User: I'm studying an antibody Fv against bacterial nitrite reductase (cytochrome; ammonia-forming), the enzyme that reduces nitrite to ammonia; the chain here may be only one domain of it. Numbering is sequential along each chain.
Target sequence: MAGGRTEGSRGGHPAPDLELRNRALDELVALIHDLAASRTGGRSDEALAGARALQRKAQFMVDFVEAENSMGFHAPQEAARILGEAIDYARQGQLALRGELSPRP
Starting design: VH: QVQLVQSGAEVKKPGSSVKVSCKASGGIPRFVVWIWVRQAPGQGLEWMGRILEPFGIANYAQKFQGRVTITADKSTTTAYMELSSLRSEDTAVYYCARFSGGRGRKPTLDWGQGTLVTVSS VL: DIQMTQSPSTLSASVGDRVTITCRASQSVSDSLAWYQQKPGKAPKLLIYKASNLHSGVPSRFSGSGSGTEFTLTISSLQPDDFATYYCQQGYQLPFTFGQGTKLEIK

Backbone model:
């Protein structure tokens, strides 16, 4: 499910969308680990449904950006917007598992 | 391979609207992007817009902003492109394309057969 | 919008020839450049993506090069099946604009 972290910077010209992609992946991995821990700790499927939906949304956005980038159809500004949404969804899922915020649909 | 089948040719009057459908057969991809491109007779390809399914994120070329709406229906695996306030220069073959795949799988780009829309005064 | 300009508009060549089609972007598109082949009455077919990568199933006589604003598509030994119109498309900035096309006529 979660992709591997891609290392990279090139001289004095960092790759901002790579940095944002890695940040999104880190948040997604954290959410996946929190979901696994919550399941092992006895949380029901119903209690995890919101966080799982947020995990699926974040994962699809990362997968889309990676696929378009591999084909060279990736506007940097739009990619940043999509990756920002992925980060937001993953953080919301993590918070929902801690009981701080309700997951959004 | 995935096949995309578009709705049939249409003849329209200026000022009206057209809605072209594009149905995918086979496969359940992990993500889908529907793309619409048109080609006026004897002319080149023109990118119109796209929609990222299932999130409903759409982007349109500025030329069509306000006149084009691209939608998708996951339950029927069909995308639609609606172009309103038609003019004679909108006469073209309209193509759908579908970019699909997921992490760990090679992405694919599939094309529909094209739909001729003729706008006659 | 980024304008993509192809040259030449029409190219006549014989089977066996090496042909080169060029594409110029009005501003840098990095390596976000694709080449398509289109035959009359058919949808476009992807040949090259990301400037130089050959798409699956495309004959090795096709190659792409360039970055930034200048790109080329080369057919090393023209075959009868290569009669078509060729388009470049930039994928760097929405809308993902196409070049105006190059019609390749085989003598």
């Amino acid at each position: 499910m979660a992709g591997g972290r891609t290392e990279g910077s090139r001289g004095g010209h960092p790759a901002p969308d790579l940095e944002l992609r890695n940040r999104a992946l880190d948040e997604l991995v954290a959410l996946i680990h929190d979901l696994a821990a919550s399941r092992t700790g006895g949380r029901s499927d119903e209690a995890l449904a919101g966080a799982r939906a947020l995990q699926r949304k974040a994962q699809f956005m990362v997968d889309f950006v990676e696929a378009e980038n591999s084909m060279g159809f990736h506007a940097p500004q739009e990619a940043a917007r999509i990756l920002g949404e992925a980060i937001d969804y993953a953080r919301q899922g993590q918070l929902a598992l801690r009981g701080e915020l309700s997951p959004r649909p | 391979q995935v096949q995309l089948v578009q709705s049939g040719a249409e003849v329209k009057k200026p000022g009206s609207s057209v809605k072209v459908s594009c149905k995918a057969s086979g496969g359940i991809p992990r993500f889908v992007v529907w793309i619409w491109v048109r080609q006026a007779p004897g002319q080149g390809l023109e990118w119109m817009g796209r929609i990222l399914e299932p999130f409903g994120i759409a982007n349109y070329a500025q030329k069509f902003q306000g006149r084009v709406t691209i939608t998708a229906d996951k339950s029927t695996t069909t995308a639609y492109m609606e172009l309103s306030s038609l003019r004679s220069e909108d006469t073209a073959v309209y193509y759908c394309a579908r970019f699909s795949g997921g992490r760990g799988r090679k992405p694919t780009l599939d094309w529909g057969q094209g739909t001729l829309v003729t706008v006659s005064s | 919008d980024i304008q993509m300009t192809q040259s030449p508009s029409t190219l006549s060549a014989s089977v066996g020839d090496r042909v080169t089609i060029t594409c110029r972007a009005s501003q840098s598109v990095s390596d976000s450049l694709a080449w398509y082949q289109q035959k009359p009455g058919k949808a476009p077919k992807l040949l090259i993506y990301k400037a130089s990568n050959l798409h699956s199933g495309v004959p090795s006589r096709f190659s792409g090069s360039g970055s930034g604003t200048e790109f080329t598509l080369t057919i090393s030994s023209l075959q009868p099946d290569d009669f078509a119109t060729y388009y470049c498309q930039q994928g760097y900035q929405l809308p993902f604009t196409f070049g105006q096309g190059t019609k390749l006529e085989i003598k």
How does it sit on the target?

Expert: Everything said here about structure or binding comes from computed models, not from measurements. In the model, HC lies mostly on target helices. F31 (CDR-H1) packs against D63, F64 and A67, F55 (CDR-H2) covers K57, F60 and M61, and F99 (CDR-H3) meets A67, E68 and M71. Two salt bridges flank this greasy patch: HC R30 with target D63, and HC R50 with target E68. LC covers the neighbouring loop, where F96 packs on F73 and A75, and G91 makes a backbone-to-backbone hydrogen bond with H74.

User: Take HC I57T, in CDR-H2. Is this variant a stronger binder than the parent sequence?

Expert: Yes, it is predicted to be stronger, so T57 joins the parent sequence. I57 only grazes target M61, E78 and E85, whereas T57 hydrogen-bonds to E78 and R81. A likely reason is that a greasy side chain is poorly suited to such a charged patch. Elsewhere, HC R103 loses its salt bridge with E66, but also its closeness to the like-charged R21.

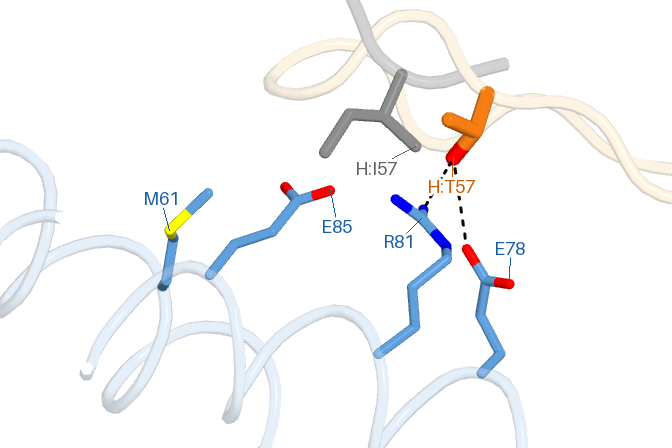
Close-up of HC I57T, with the old side chain in gray, the new one in orange and target residues M61, E78, R81 and E85 in blue. These views use one predicted model apiece and draw its polar contacts as dashes; only those that persist from model to model count as bonds in the text.

User: At the same position, what is HC T57G likely to do to binding?

Expert: Likely nothing, by the prediction, and the parent sequence keeps T57. Glycine has no side chain, so the hydrogen bonds to E78 and R81 disappear and nothing steady replaces them. That suggests those bonds add little overall, perhaps because polar groups at such a surface can bond to water instead.

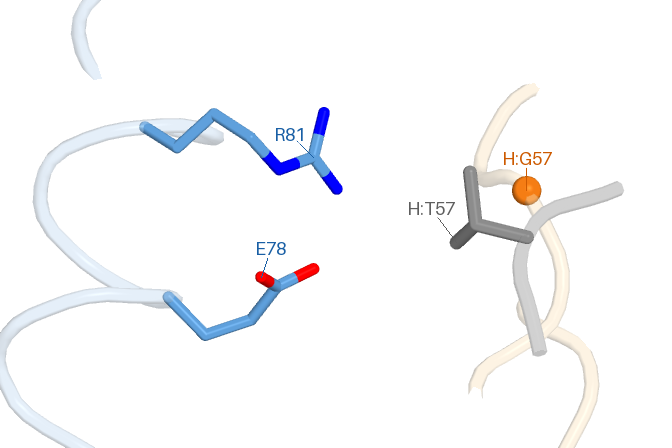
Close-up of HC T57G beside target residues E78 and R81.

User: The next design pairs HC P107Y, in CDR-H3, with LC S30M, in CDR-L1. Do these mutations tend to improve or spoil binding to the target?

Expert: Together they tend to improve it, according to the prediction, and both are carried forward. P107 already packs on target A67 and M71, and Y107 touches the same two residues with a larger, aromatic side chain, which may cover them better. Neither S30 nor M30 has a steady contact of its own. HC R30 also gains packing on D63. Since the two mutations come together, the gain can't be assigned to either.

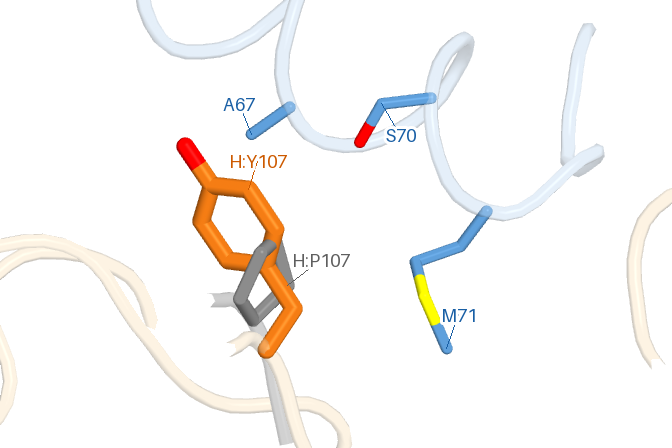
Close-up of HC P107Y beside target residues A67, S70 and M71.

User: Now LC G91A, in CDR-L3. Does the variant still hold onto the target as well as before?

Expert: Yes, just as well, as far as the model can tell; the parent sequence stays with G91. The backbone hydrogen bond to target H74 survives, and the added methyl group touches F73. One methyl is probably too small to add much contact.

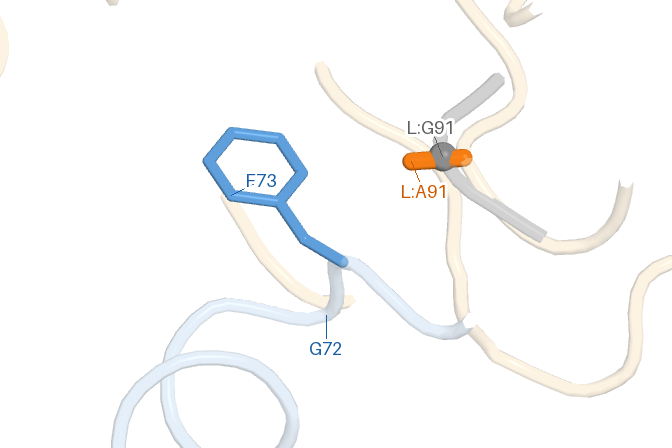
Close-up of LC G91A beside target residues G72 and F73.

User: And LC G91M? Is it a stronger binder than the parent sequence?

Expert: Yes, it is predicted to be stronger, and M91 is carried forward. It keeps the backbone hydrogen bond to H74 while its long, greasy side chain packs on target G72 and F73. That added nonpolar contact is the likely source of the gain. Around it, HC F99 now reaches F73 and LC K50 packs on M71, although K50 gives up a hydrogen bond to the backbone of N69.

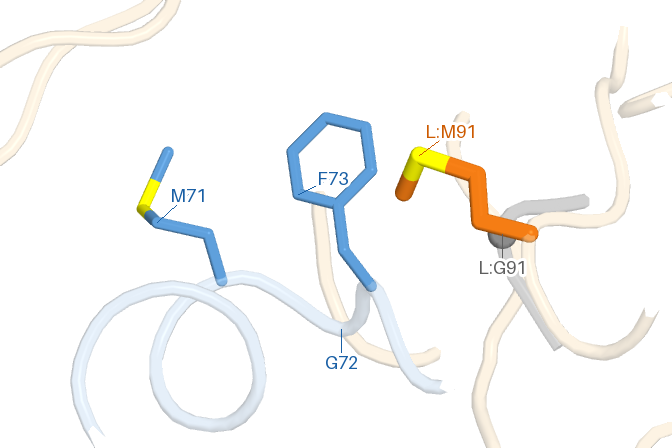
Close-up of LC G91M beside target residues M71, G72 and F73.

User: What is LC S32T, in CDR-L1, likely to do to binding?

Expert: Likely diminish it, the prediction says, so S32 stays. In the parent sequence, S32 hydrogen-bonds to the backbone of G72 and to H74. T32 still has a hydroxyl but only packs on G72, and both bonds are gone. The extra methyl may crowd a spot that suits the smaller serine. LC K50 regains its bond to the N69 backbone, which evidently doesn't make up for the loss.

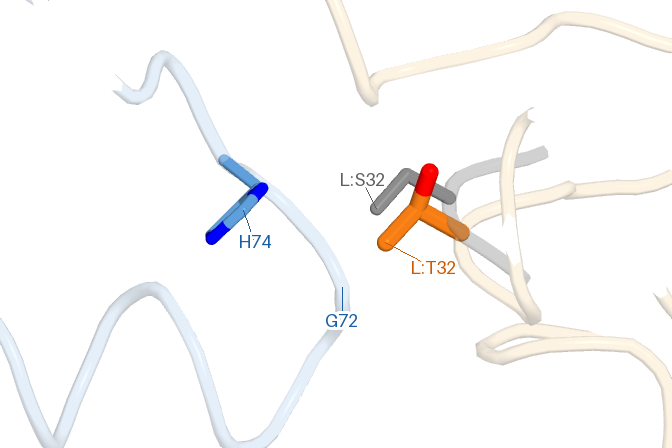
Close-up of LC S32T beside target residues G72 and H74.

User: Consider a triple design: HC L52F in CDR-H2, LC S32T again, and LC F96V in CDR-L3. Does it tend to improve or spoil binding?

Expert: It tends to spoil it, and by a large margin in the prediction; the parent sequence is unchanged. F52 keeps L52's contact with target F64 but trades E78 for I82. T32 again lacks the serine's hydrogen bonds. V96 loses F96's packing on F73 and A75, plausibly because it is too short. S32T alone is predicted to be harmful, but the shares of the other two remain unknown.

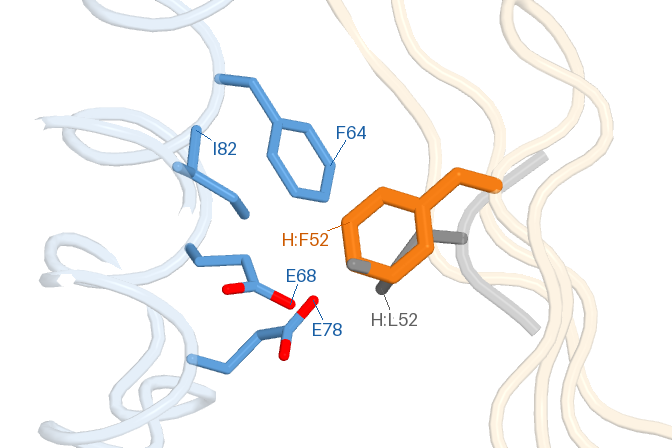
Close-up of HC L52F beside target residues F64, E68, E78 and I82.

User: Does the LC S28Q variant, in CDR-L1, still hold onto the target as well as before?

Expert: Yes, just as well, by the prediction, and S28 is kept. S28 has no steady contact with the target, and Q28 only brushes H13. A longer polar side chain at the rim probably gains little from so slight a touch.

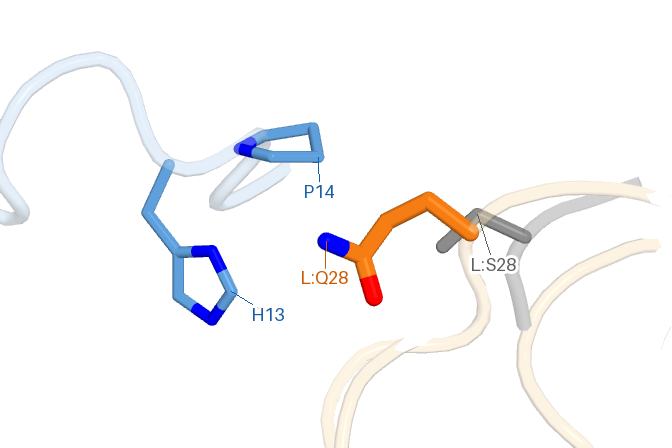
Close-up of LC S28Q beside target residues H13 and P14.

User: Another triple: HC F31L in CDR-H1, P54G in CDR-H2 and Y107L in CDR-H3. Is it a stronger binder than the parent sequence?

Expert: No, it is predicted to be far weaker, and none of the three is kept. L31 still touches everything F31 does: target F60, D63, F64 and A67. The visible losses lie elsewhere. G54 drops P54's packing on F60 and F64, L107 keeps M71 but loses A67 and S70, and HC R30 comes away from F60 and D63. Less buried surface is a fair guess at the cause, but the design can't say which mutation matters most.

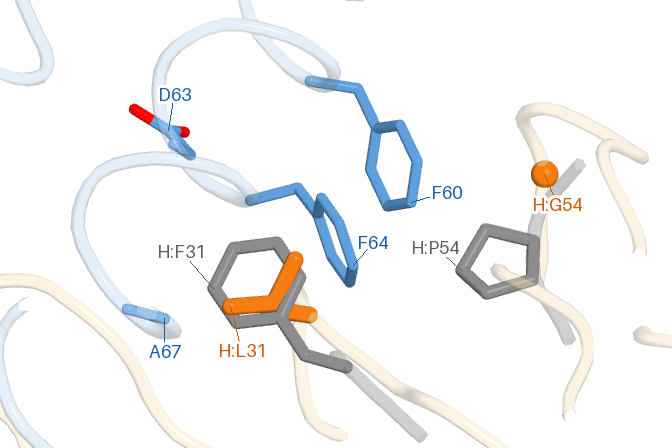
Close-up of HC F31L and P54G beside target residues F60, D63, F64 and A67.

User: What is HC F31Q, on its own, likely to do to binding?

Expert: Likely diminish it, with a large predicted drop, so F31 stays. Q31 still reaches F60, D63 and F64 but loses A67, and HC R30 no longer packs on D63. Most of the contacts survive, so their number isn't the whole story. The likelier problem is a polar amide placed against a greasy surface.

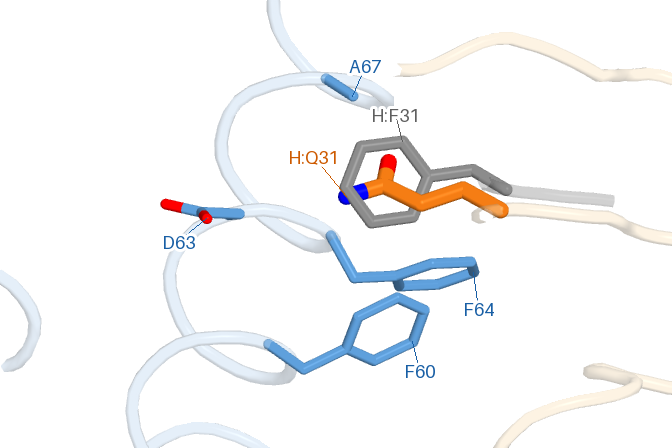
Close-up of HC F31Q beside target residues F60, D63, F64 and A67.

User: Does HC F31N, also on its own, tend to improve or spoil binding to the target?

Expert: It tends to spoil it, again by a large predicted margin, and F31 remains. Here the model can't place the antibody on the target with confidence, so there are no contacts to interpret. Asparagine is both smaller and more polar than phenylalanine, which would fit a loss of grip on this patch.

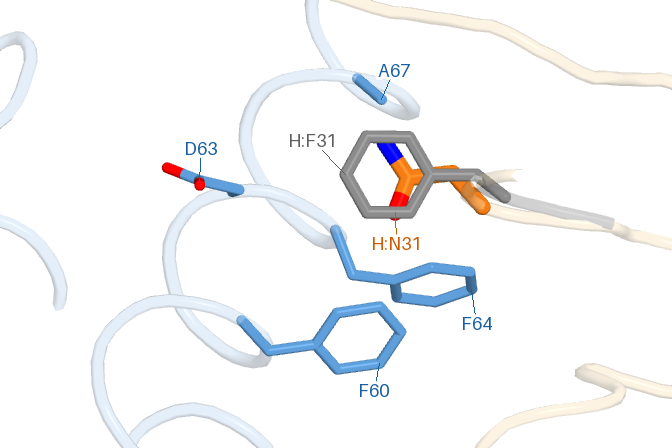
Close-up of HC F31N beside target residues F60, D63, F64 and A67.

User: Now a design with HC L52A, LC S28Q and LC F96Y. Does it still hold onto the target as well as before?

Expert: Yes, and even better, the prediction says; all three mutations enter the parent sequence. A52 keeps target F64 but gives up E78. Q28 now packs on H13. Y96 stays on F73, exchanges A75 for H74, and adds a hydrogen bond to the backbone of H74, which is a plausible source of the gain. LC M30 also reaches H13, and LC Y92 reaches P16. The improvement belongs to the trio until a variant separates them.

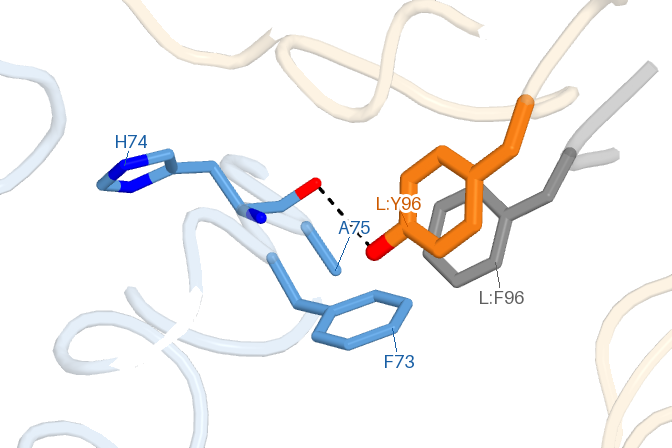
Close-up of LC F96Y beside target residues F73, H74 and A75.

User: Try HC F31I with LC M30S. Is that a stronger binder than the parent sequence?

Expert: No, it is predicted to be equivalent, so F31 and M30 stay. I31 keeps F60, F64 and A67 and loses only D63, which fits a greasy side chain being acceptable there. S30 loses M30's packing on H13 and P14, and HC N59 lets go of E78. As the two mutations come together, one could be masking the other.

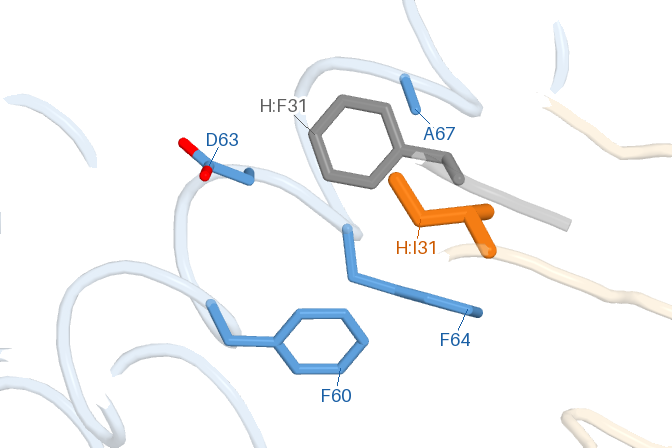
Close-up of HC F31I beside target residues F60, D63, F64 and A67.

User: What is LC Y96F likely to do to binding?

Expert: Likely diminish it, by the prediction, and Y96 is kept. F96 still packs on F73 and H74 and even picks up A75, but it can't make the hydrogen bond to the backbone of H74. The two side chains differ only by a hydroxyl, so that lost bond is the natural explanation.

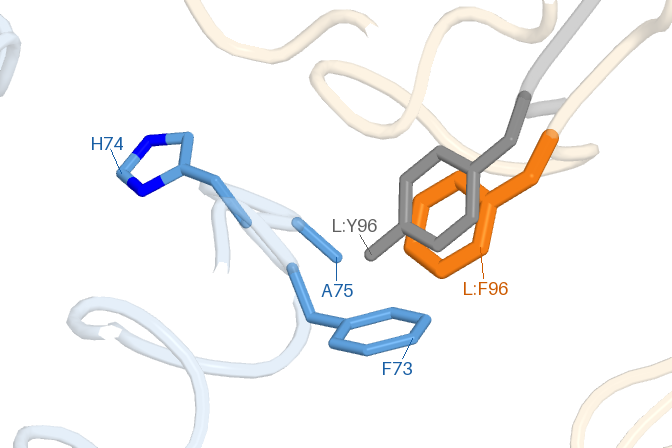
Close-up of LC Y96F beside target residues F73, H74 and A75.

User: Next, HC R30K and F31G, both in CDR-H1, with LC Y49K in the framework. Do they tend to improve or spoil binding?

Expert: They tend to spoil it, with a large predicted loss, and the parent sequence stands. K30 keeps the positive charge but loses both the salt bridge with D63 and the packing on F60 and D63. G31, with no side chain, merely grazes F60 and F64. K49 still packs on M71, as Y49 does. The emptied CDR-H1 contact is the likeliest cause, though the three effects aren't separated.

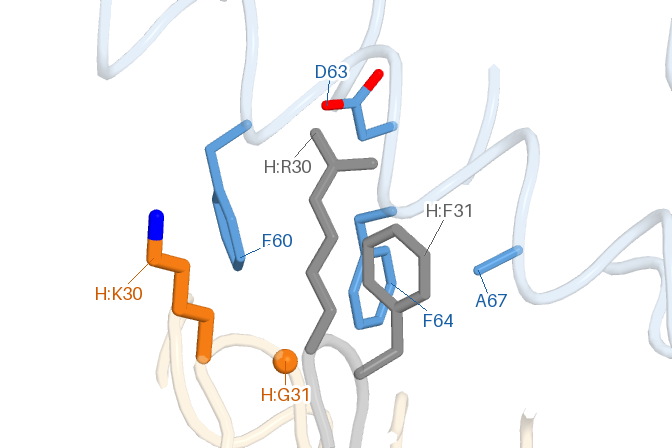
Close-up of HC F31G and R30K beside target residues F60, D63, F64 and A67.

User: Does the HC A52Y variant still hold onto the target as well as before?

Expert: No, it is predicted to hold on less well, so A52 stays. That is surprising from its own contacts: Y52 keeps F64, adds I82 and E68, and hydrogen-bonds to E68. Meanwhile, LC M30 loses H13 and LC Y92 loses P16. Perhaps the bulkier side chain shifts the antibody slightly, but the contacts don't settle it.

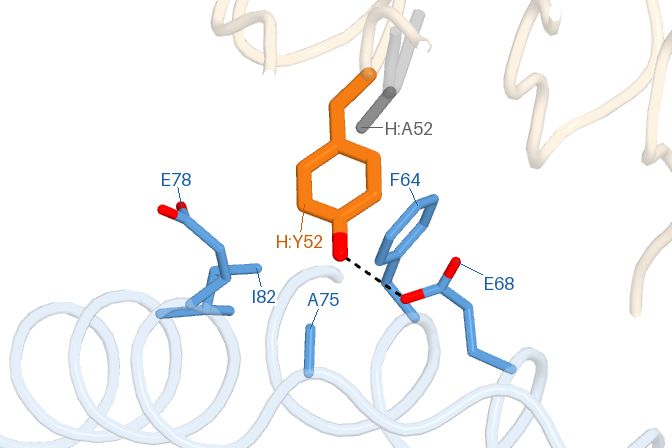
Close-up of HC A52Y beside target residues F64, E68, A75, E78 and I82.

User: Is HC F31N combined with LC M91E a stronger binder than the parent sequence?

Expert: No, it is predicted to be far weaker, and neither mutation is kept. N31 holds F64 and A67 but loses F60 and D63, and HC R30 loses its salt bridge with D63. E91 keeps the backbone bond to H74 and the contact with F73 but leaves G72. F31N alone is predicted to be just as serious a problem in an earlier parent sequence, so small, polar N31 probably accounts for much of this. The effect of M91E remains open.

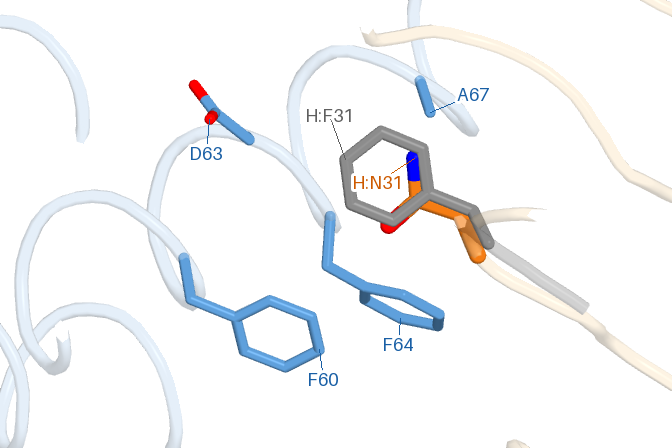
Close-up of HC F31N beside target residues F60, D63, F64 and A67.

User: And HC I35A, in CDR-H1: what is it likely to do to binding?

Expert: Likely nothing, the prediction says, and I35 is kept. I35 barely reaches target F73, and A35 doesn't reach it steadily at all. With so little contact to lose, a neutral result makes sense.

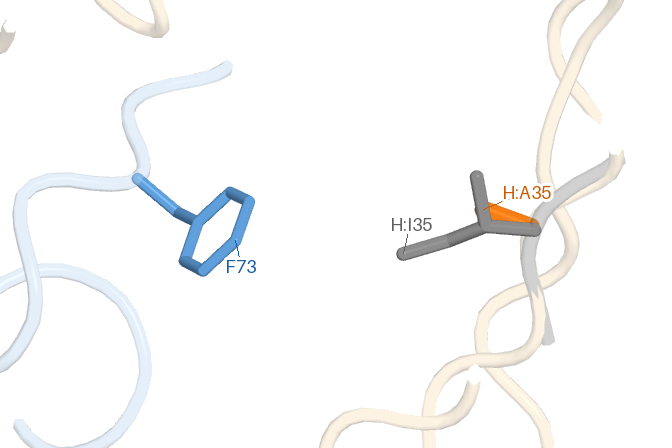
Close-up of HC I35A beside target residue F73.

User: So which design is best overall?

Expert: The parent sequence that took in HC L52A, LC S28Q and LC F96Y. It also carries HC I57T and P107Y, and LC S30M and G91M. It is predicted to bind far better than the starting design.
Best design: VH: QVQLVQSGAEVKKPGSSVKVSCKASGGIPRFVVWIWVRQAPGQGLEWMGRIAEPFGTANYAQKFQGRVTITADKSTTTAYMELSSLRSEDTAVYYCARFSGGRGRKYTLDWGQGTLVTVSS VL: DIQMTQSPSTLSASVGDRVTITCRASQQVMDSLAWYQQKPGKAPKLLIYKASNLHSGVPSRFSGSGSGTEFTLTISSLQPDDFATYYCQQMYQLPYTFGQGTKLEIK

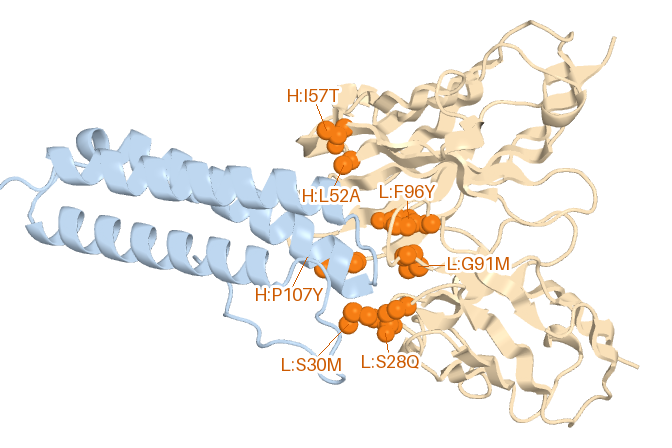
The whole final complex, with the target in pale blue, the binder in pale orange and the side chains that differ from the start shown as orange spheres.

User: What does this target want from a binder, then?

Expert: The predictions favor a greasy HC surface on the helices and a closely fitted LC on the loop.

On HC, position 31 matters most. It faces F60, D63, F64 and A67 and wants a large nonpolar side chain. Phenylalanine is the safe choice; isoleucine looks tolerable, though it is seen only alongside M30S. Avoid glutamine and asparagine there. Glycine and leucine appear only in combinations that fare badly, so their own effects are uncertain. Keeping R30 near D63 and R50 near E68 makes sense for charge pairing, but neither is tested alone.

At HC 57, avoid isoleucine beside the charged residues; threonine and glycine are predicted to serve equally well. At HC 52, alanine is preferred to tyrosine, while its advantage over leucine isn't isolated. Tyrosine at HC 107 suits A67, S70 and M71, but its gain arrives together with S30M.

On LC, position 91 wants a long, greasy side chain such as methionine against G72 and F73; alanine is too small to help. Position 32 wants serine, not threonine, to bond with G72 and H74. Position 96 wants tyrosine, which combines an aromatic ring on F73 with a hydrogen bond to the H74 backbone; phenylalanine loses that bond.

LC 28 and HC 35 appear forgiving, at least for the single changes tried. The broader lesson is that a new contact isn't automatically a gain: A52Y adds several and is still predicted to bind less well.